Engineer: What is the target?

Analyst: A CsbD family protein from an unclassified Hahella, possibly just one domain of it. The binder is a nanobody. All structures and binding changes here are a computational model's predictions, not observations.

Engineer: The target sequence is: MTPQQQTQSASIDAIKGKWNQHVGAAKVAWGKLTEDEILKSEGNAQKLAGLVQERYALTRDEADEQVKGFLDKCKS

The starting nanobody is: QVQLQESGGGLVQPGGSLRLSCAASGTTISIKLLGWYRQAPGKERELVASINGWDITFYAESVEGRFTISRDNVKNTLYLQMNSLKPEDTAMYYCRDFDEDSWGQGTQVTVSS

Computed backbone of the complex, before any changes:
């Protein structure tokens, strides 16, 4: 469906597609995050932790540990 | 509307175990960030453990290795298994649904020395 086009920008689309493979898991992990803001984080731990901390009003330590655990699980 | 009901608290001797339950209604817990907090008299309410929708867990340092948070999506219930209990674990324990910002009414845990 994104018909128009990612074919023109294959290396950029491959980078987005790679993180895009984890967006579903991120939405399961944190249901209050939107797909768009997960995609925009591009898998950056600090950006993702900031989103989680803000959306859930968590301490920095909890947000950081949740994100670390998520990213570690994605590497497996 | 979300309702959370804790149970399983009680009086226990040091070294003992308890399992707290938090039955949820009005929502499903399968993709939610959920947690247990506790508050002792005269102290601030503190996060004890949490679990997110992908089962990533967090534990406060004071309980790590002794407490285990878990979720049963079929029973729509959150659990806290509490082992090796100490007098300093004495508190009112609350479950929280972070997605709805909802709290239970609490269940008392008392560990007598």
């Amino acid at each position: 469906m994104t018909p128009q086009q990612q074919t023109q920008s294959a290396s950029i689309d491959a980078i987005k597609g790679k993180w895009n493979q984890h967006v579903g898991a991120a939405k399961v992990a944190w249901g209050k995050l939107t797909e768009d803001e997960i995609l925009k984080s591009e898998g950056n731990a600090q950006k993702l932790a900031g989103l989680v901390q803000e959306r859930y009003a968590l301490t920095r330590d909890e947000a950081d540990e949740q994100v670390k655990g998520f990213l570690d699980k994605c590497k497996s | 509307q979300v309702q959370l009901q804790e149970s399983g608290g009680g009086l226990v001797q040091p070294g003992g175990s308890l399992r707290l339950s938090c039955a949820a209604s009005g929502t499903t817990i399968s993709i939610k960030l959920l947690g247990w907090y506790r508050q002792a008299p005269g102290k601030e309410r503190e996060l004890v453990a949490s679990i997110n929708g992908w089962d990533i867990t967090f534990y406060a340092e004071s309980v790590e290795g002794r407490f285990t948070i878990s979720r049963d999506n079929v029973k729509n219930t959150l659990y806290l298994q509490m082992n090796s209990l100490k007098p300093e674990d004495t508190a009112m324990y609350y479950c929280r649904d972070f997605d709805e910002d909802s709290w239970g009414q609490g269940t008392q845990v008392t560990v007598s020395s």

Numbering each chain sequentially, without an antibody scheme, where is the site?

Analyst: It spans the target's helical residues Ala25 to Ala29, the following loop through Lys32, and the mostly helical stretch from Tyr56 to Cys74. It mixes hydrophobic side chains with charged ones, including Glu62 and Glu65.

Engineer: The binder's Gly53, in CDR2, makes a backbone-to-backbone hydrogen bond with target Ala29. What does Gly53Leu do?

Analyst: Predicted affinity falls sharply, and the mutant finds no reliable placement. Such a close approach probably leaves little room for a side chain.

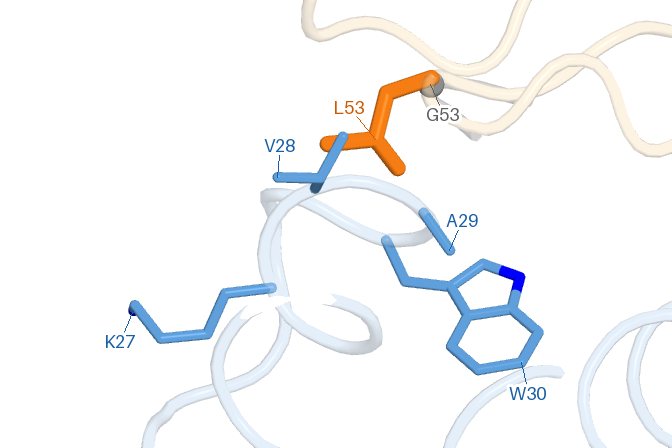
Gly53Leu overlaid on the earlier pose, with the old residue gray, the new orange, and target Lys27 to Trp30 blue. Only one of the repeated predictions is pictured each time, with dashes for its possible hydrogen bonds; the text goes by what most predictions agree on, which may be fewer bonds.

Engineer: Binder Leu33, in CDR1, contacts target Tyr56 and Leu58, while binder Phe58, in CDR2, contacts target Glu62 and Glu65. What about Leu33Glu with Phe58Asn?

Analyst: Computed binding goes far down, with no dependable pose. A charge against hydrophobic side chains could be costly, but this pair cannot separate the mutations.

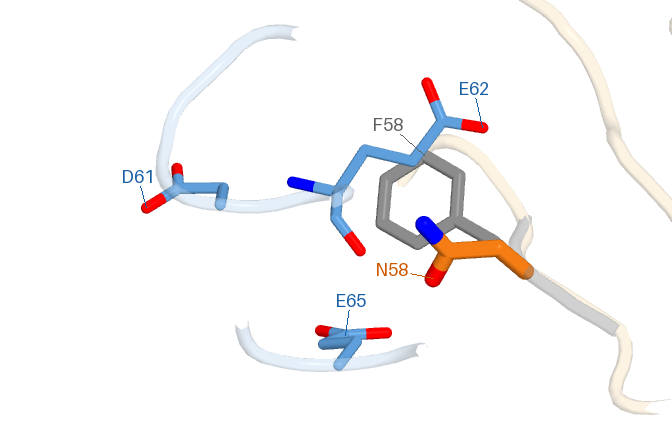
Phe58Asn overlaid on the earlier pose near target Asp61, Glu62 and Glu65.

Engineer: Ser50, in CDR2, hydrogen-bonds to target Glu62. How does Ser50Arg fare?

Analyst: It is predicted to bind more tightly and becomes the working design. Arg50 forms salt bridges with target Glu62 and Glu65, so complementary charge is the likely reason. Binder Ile31 gains a backbone hydrogen bond with target Gly31, and binder Asn52 a hydrogen bond to target Gln66, though some nearby packing is lost.

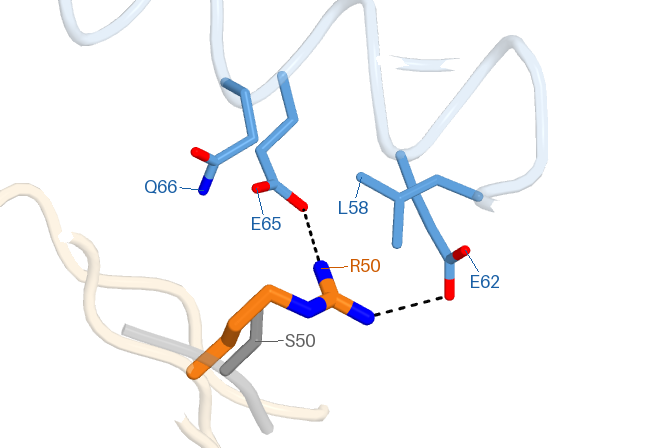
Ser50Arg with target Leu58, Glu62, Glu65 and Gln66.

Engineer: Binder Leu33 still rests on target Tyr56 and Leu58. What happens with Leu33Tyr?

Analyst: The modelled interaction gets much weaker, and the placement becomes uncertain. Tyrosine may be too bulky for the space leucine fills.

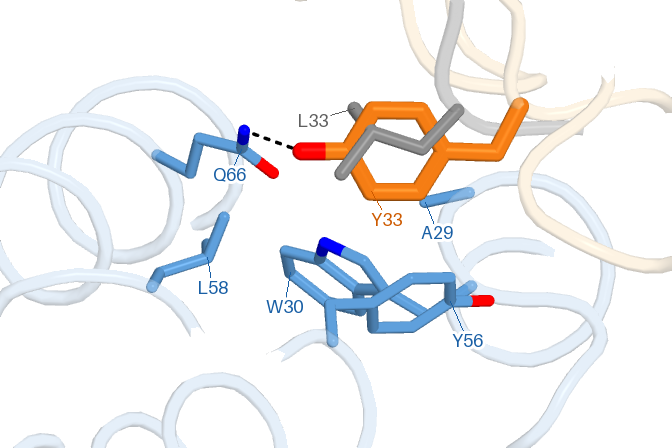
Leu33Tyr near target Trp30, Tyr56 and Leu58.

Engineer: Phe98, in CDR3, lies against target Leu58. And Phe98Leu?

Analyst: That is predicted to be strongly deleterious, leaving no convincing pose. Leucine is also hydrophobic, but perhaps lacks the ring's reach and broad face.

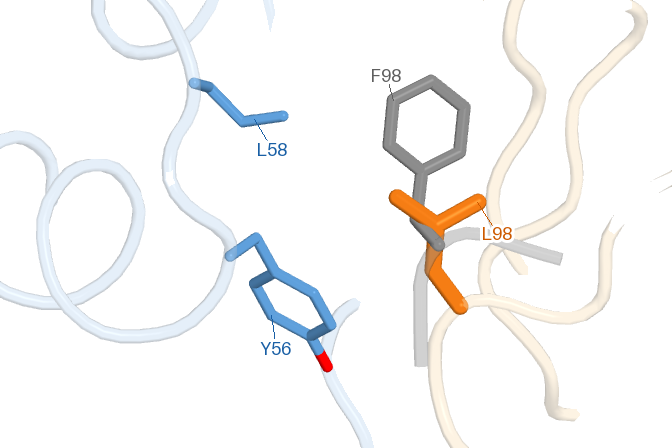
Phe98Leu beside target Tyr56 and Leu58.

Engineer: Asn52, in CDR2, touches target Ala29 and hydrogen-bonds to Gln66. What does Asn52Thr give?

Analyst: A steep fall in predicted affinity, without a settled pose. Threonine is polar too, but its shorter, branched side chain may not reproduce the amide's hydrogen bond.

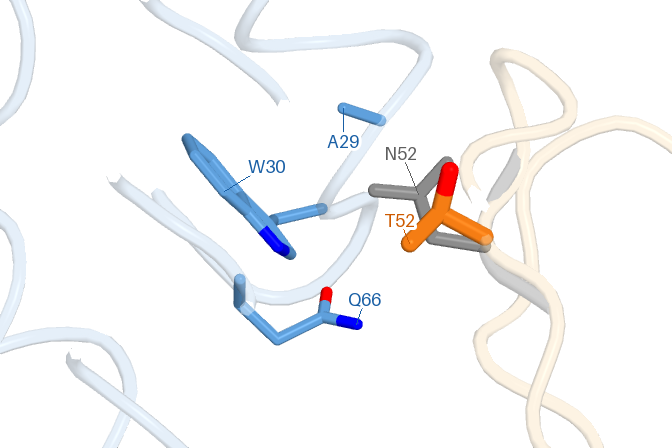
Asn52Thr overlaid on the earlier pose near target Ala29, Trp30 and Gln66.

Engineer: Binder Arg50 pairs with target Glu62 and Glu65. What about Arg50Ile?

Analyst: The mutant is predicted to bind far more weakly and has no trustworthy placement. Isoleucine can neither form salt bridges nor hydrogen-bond as serine does, so it probably suits this acidic patch poorly.

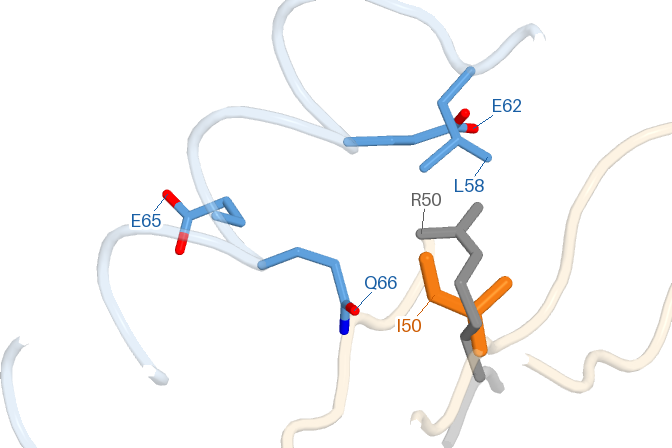
Arg50Ile with target Leu58, Glu62, Glu65 and Gln66.

Engineer: Binder Phe58 now touches only target Glu65, and Asp101, in CDR3, has no steady contact. How do Phe58Asn and Asp101Asn do together?

Analyst: Computed binding goes up, and both join the working design. Asn58 keeps the Glu65 contact and adds a hydrogen bond to target Gln66, while binder Ile56 gains contact with target Lys73. Asn101 still has no lasting contact. The new bond may help, as may shedding a negative charge, but neither mutation is isolated. The result also casts suspicion on Leu33Glu in the earlier pair, although the background differs.

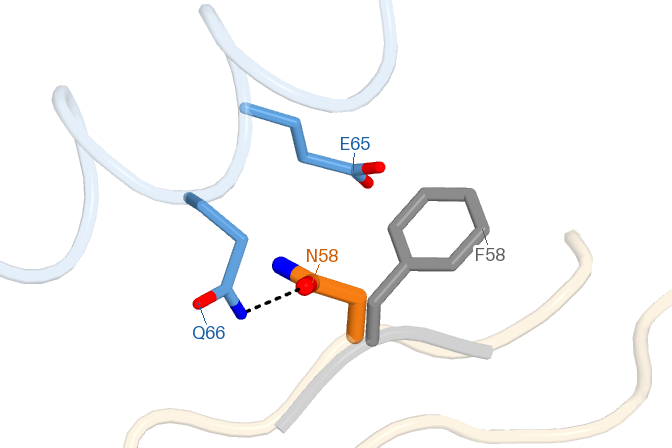
Phe58Asn beside target Glu65 and Gln66.

Engineer: In this background, binder Leu33 keeps its contacts with target Tyr56 and Leu58. What does Leu33Tyr do here?

Analyst: Predicted affinity again falls a long way, with no credible pose. The repeat supports a local problem with tyrosine's size or hydroxyl.

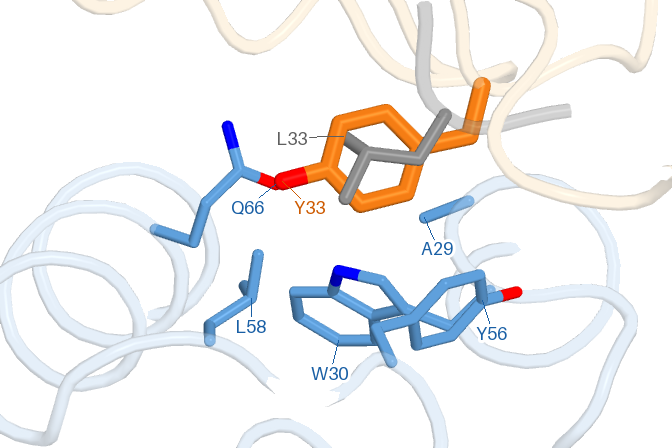
Leu33Tyr near target Ala29, Tyr56 and Leu58.

Engineer: And Phe98Leu here, where binder Phe98 still meets target Leu58?

Analyst: The modelled interaction gets weaker, though less drastically than before. Leu98 only grazes target Lys32, Tyr56 and Leu58. Binder Ile31 loses its contacts with target Gly31, and binder Leu33 loses target Leu58, suggesting that the ring helps seat CDR1 too.

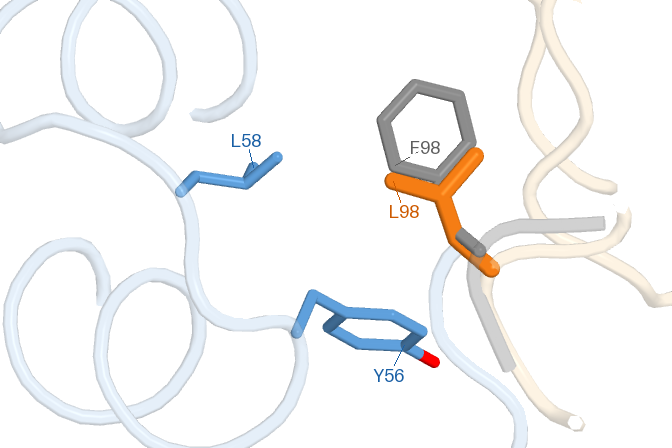
Phe98Leu with target Tyr56 and Leu58.

Engineer: Asp99, in CDR3, lies against target Lys32 and shares a hydrogen bond with it involving the backbone. What about Asp99Ser?

Analyst: Computed binding goes down heavily, and no clear pose emerges. Losing a negative charge beside lysine may matter, although the contacts show no salt bridge there.

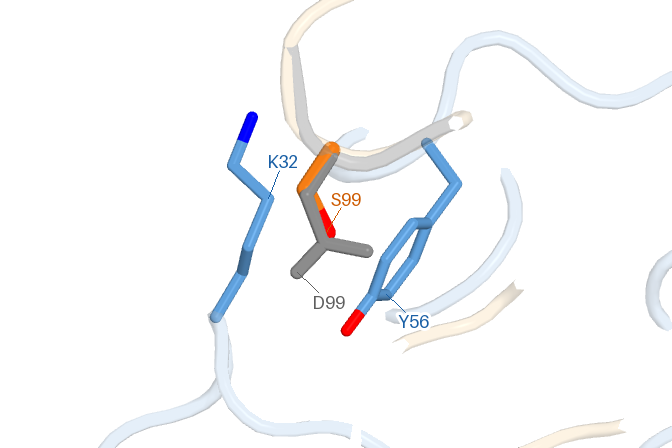
Asp99Ser overlaid on the earlier pose near target Lys32 and Tyr56.

Engineer: Trp54, in CDR2, contacts target Ala25, Val28, Ala29, Phe70, Lys73 and Cys74, with a hydrogen bond to Lys73 involving the backbone. How does Trp54Ile fare?

Analyst: It is predicted to be highly deleterious. Ile54 keeps target Val28, Ala29 and Phe70 but loses the rest, including the hydrogen bond. It seems too small to span this hydrophobic surface between helices.

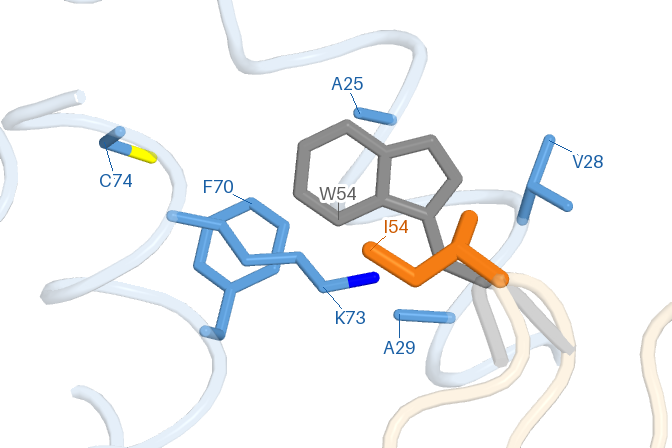
Trp54Ile among target Ala25, Val28, Ala29, Phe70, Lys73 and Cys74.

Engineer: Binder Trp54 covers that surface, while binder Asn58 touches target Glu65 and bonds to Gln66. What about Trp54Leu with Asn58Tyr?

Analyst: The pair is predicted to bind much more weakly. Leu54 misses target Lys73 and Cys74, and Tyr58 keeps Glu65 but loses the Gln66 bond. Binder Ile31 also leaves target Val28 and Gly31. Either mutation could contribute, though leucine's shortfall resembles isoleucine's.

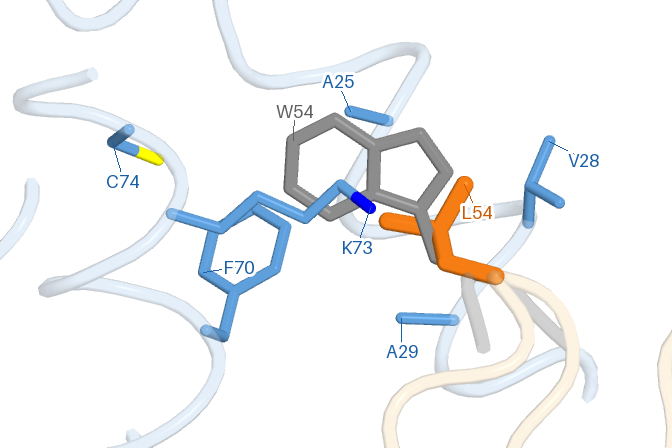
Trp54Leu among target Ala25, Val28, Ala29, Phe70, Lys73 and Cys74.

Engineer: Binder Asn52 and Asn58 both hydrogen-bond to target Gln66, and touch Ala29 and Glu65 respectively. What follows from Asn52Tyr with Asn58Lys?

Analyst: Predicted affinity falls greatly, and the pose is unresolved. Lysine might seem suited to the nearby glutamates, but replacing both amides probably removes Gln66's partners, and tyrosine may crowd the site. Their separate effects are unknown.

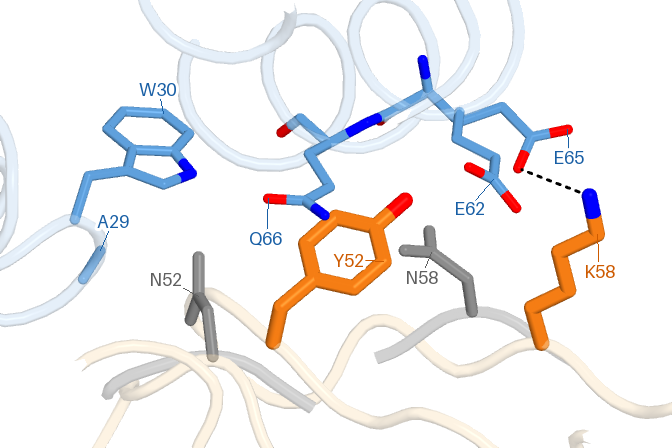
Asn52Tyr and Asn58Lys near target Ala29, Glu62, Glu65 and Gln66.

Engineer: Binder Ile31, in CDR1, contacts target Val28 and Gly31, bonding to the latter backbone to backbone. What does Ile31Asn do?

Analyst: The modelled interaction gets stronger, and the working design takes this mutation. Asn31 keeps the Val28 contact and backbone bond but no longer packs against Gly31. No new contact explains the gain.

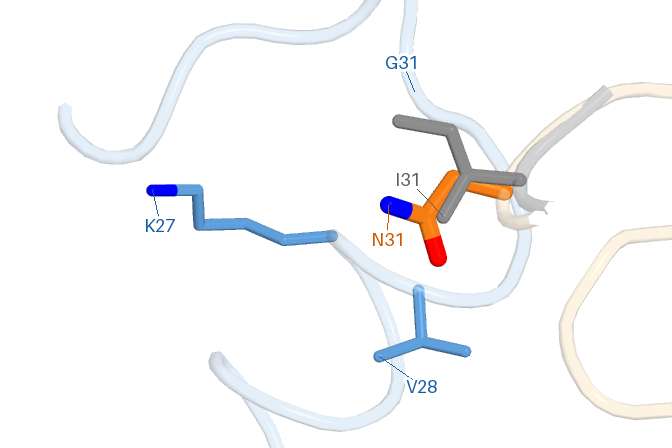
Ile31Asn beside target Lys27, Val28 and Gly31.

Engineer: Binder Asn52 touches target Ala29 and bonds to Gln66. Ile56, in CDR2, contacts target Gly69, Phe70 and Lys73, with a hydrogen bond to Gln66 involving the backbone. What about Asn52Met with Ile56Leu?

Analyst: Computed binding goes down steeply, with no stable placement. Methionine lacks the amide and leucine branches differently, so either could disturb the fit. Every mutant replacing Asn52 fares poorly, but only threonine is tested alone.

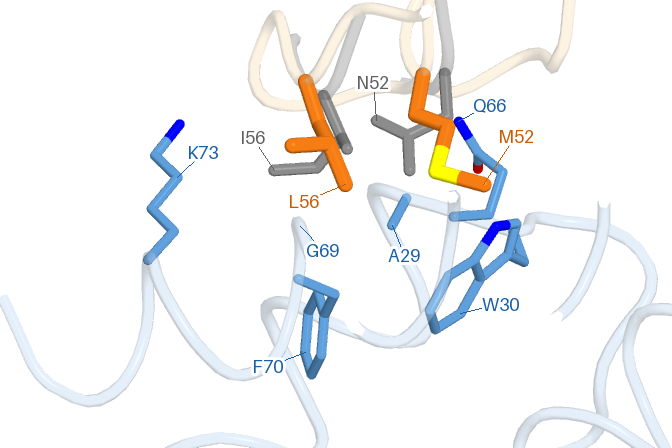
Asn52Met and Ile56Leu overlaid on the earlier pose near target Ala29, Gln66, Gly69, Phe70 and Lys73.

Engineer: Binder Arg50 still forms salt bridges with target Glu62 and Glu65. How about Arg50His?

Analyst: The mutant is predicted to bind far more weakly. His50 touches and hydrogen-bonds to target Gln66 instead, losing both glutamates. Being shorter and mostly neutral, histidine probably cannot replace arginine's reach and charge.

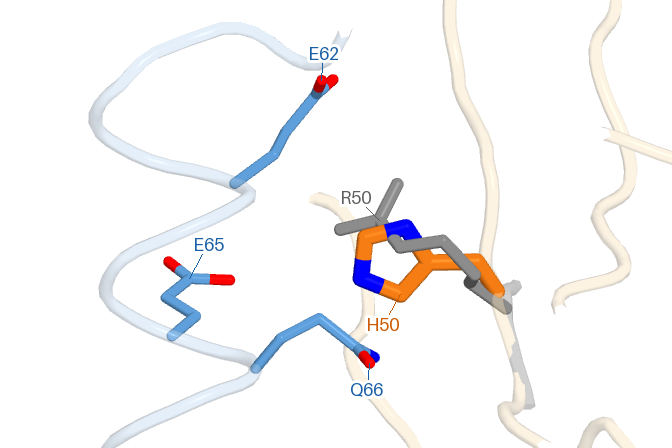
Arg50His with target Glu62, Glu65 and Gln66.

Engineer: Which design is best overall?

Analyst: The one carrying Ile31Asn, Ser50Arg, Phe58Asn and Asp101Asn. It is predicted to bind much more tightly than the start, with a confidently modelled interface.

Its sequence is: QVQLQESGGGLVQPGGSLRLSCAASGTTISNKLLGWYRQAPGKERELVARINGWDITNYAESVEGRFTISRDNVKNTLYLQMNSLKPEDTAMYYCRDFDENSWGQGTQVTVSS

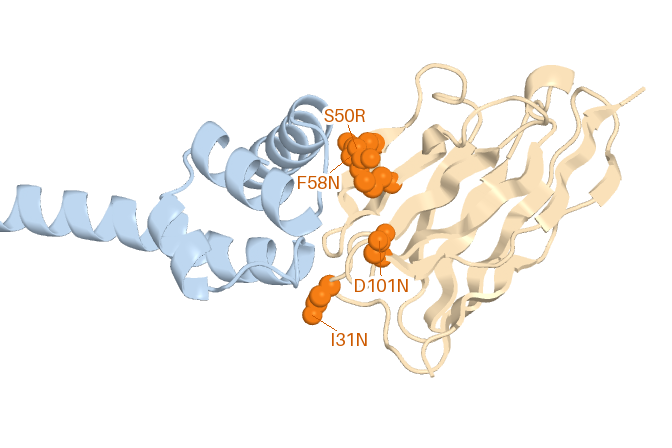
The final complex, with the target pale blue, the binder pale orange, and side chains differing from the start as orange spheres.

Engineer: So what does this target want from a binder?

Analyst: The predictions favor an interface centered on CDR2. Binder Arg50 supplies a long, positive side chain for target Glu62 and Glu65. Trp54 supplies a large aromatic surface reaching from target Ala25 to Cys74, with binder Ile56 alongside and Gly53 allowing close backbone contact. Asn52 and Asn58 offer amides to target Gln66, though the evidence for Asn58 comes only from paired mutations.

Around that core, they favor binder Leu33 and Phe98 against the target's hydrophobic Tyr56 and Leu58 patch, binder Asp99 beside target Lys32, and the polar Asn31 with its backbone bond to target Gly31. They disfavor bulk at binder positions 33 and 53, smaller aliphatic replacements for Trp54 or Phe98, and giving up the amide at 52 or the charge at 50 or 99.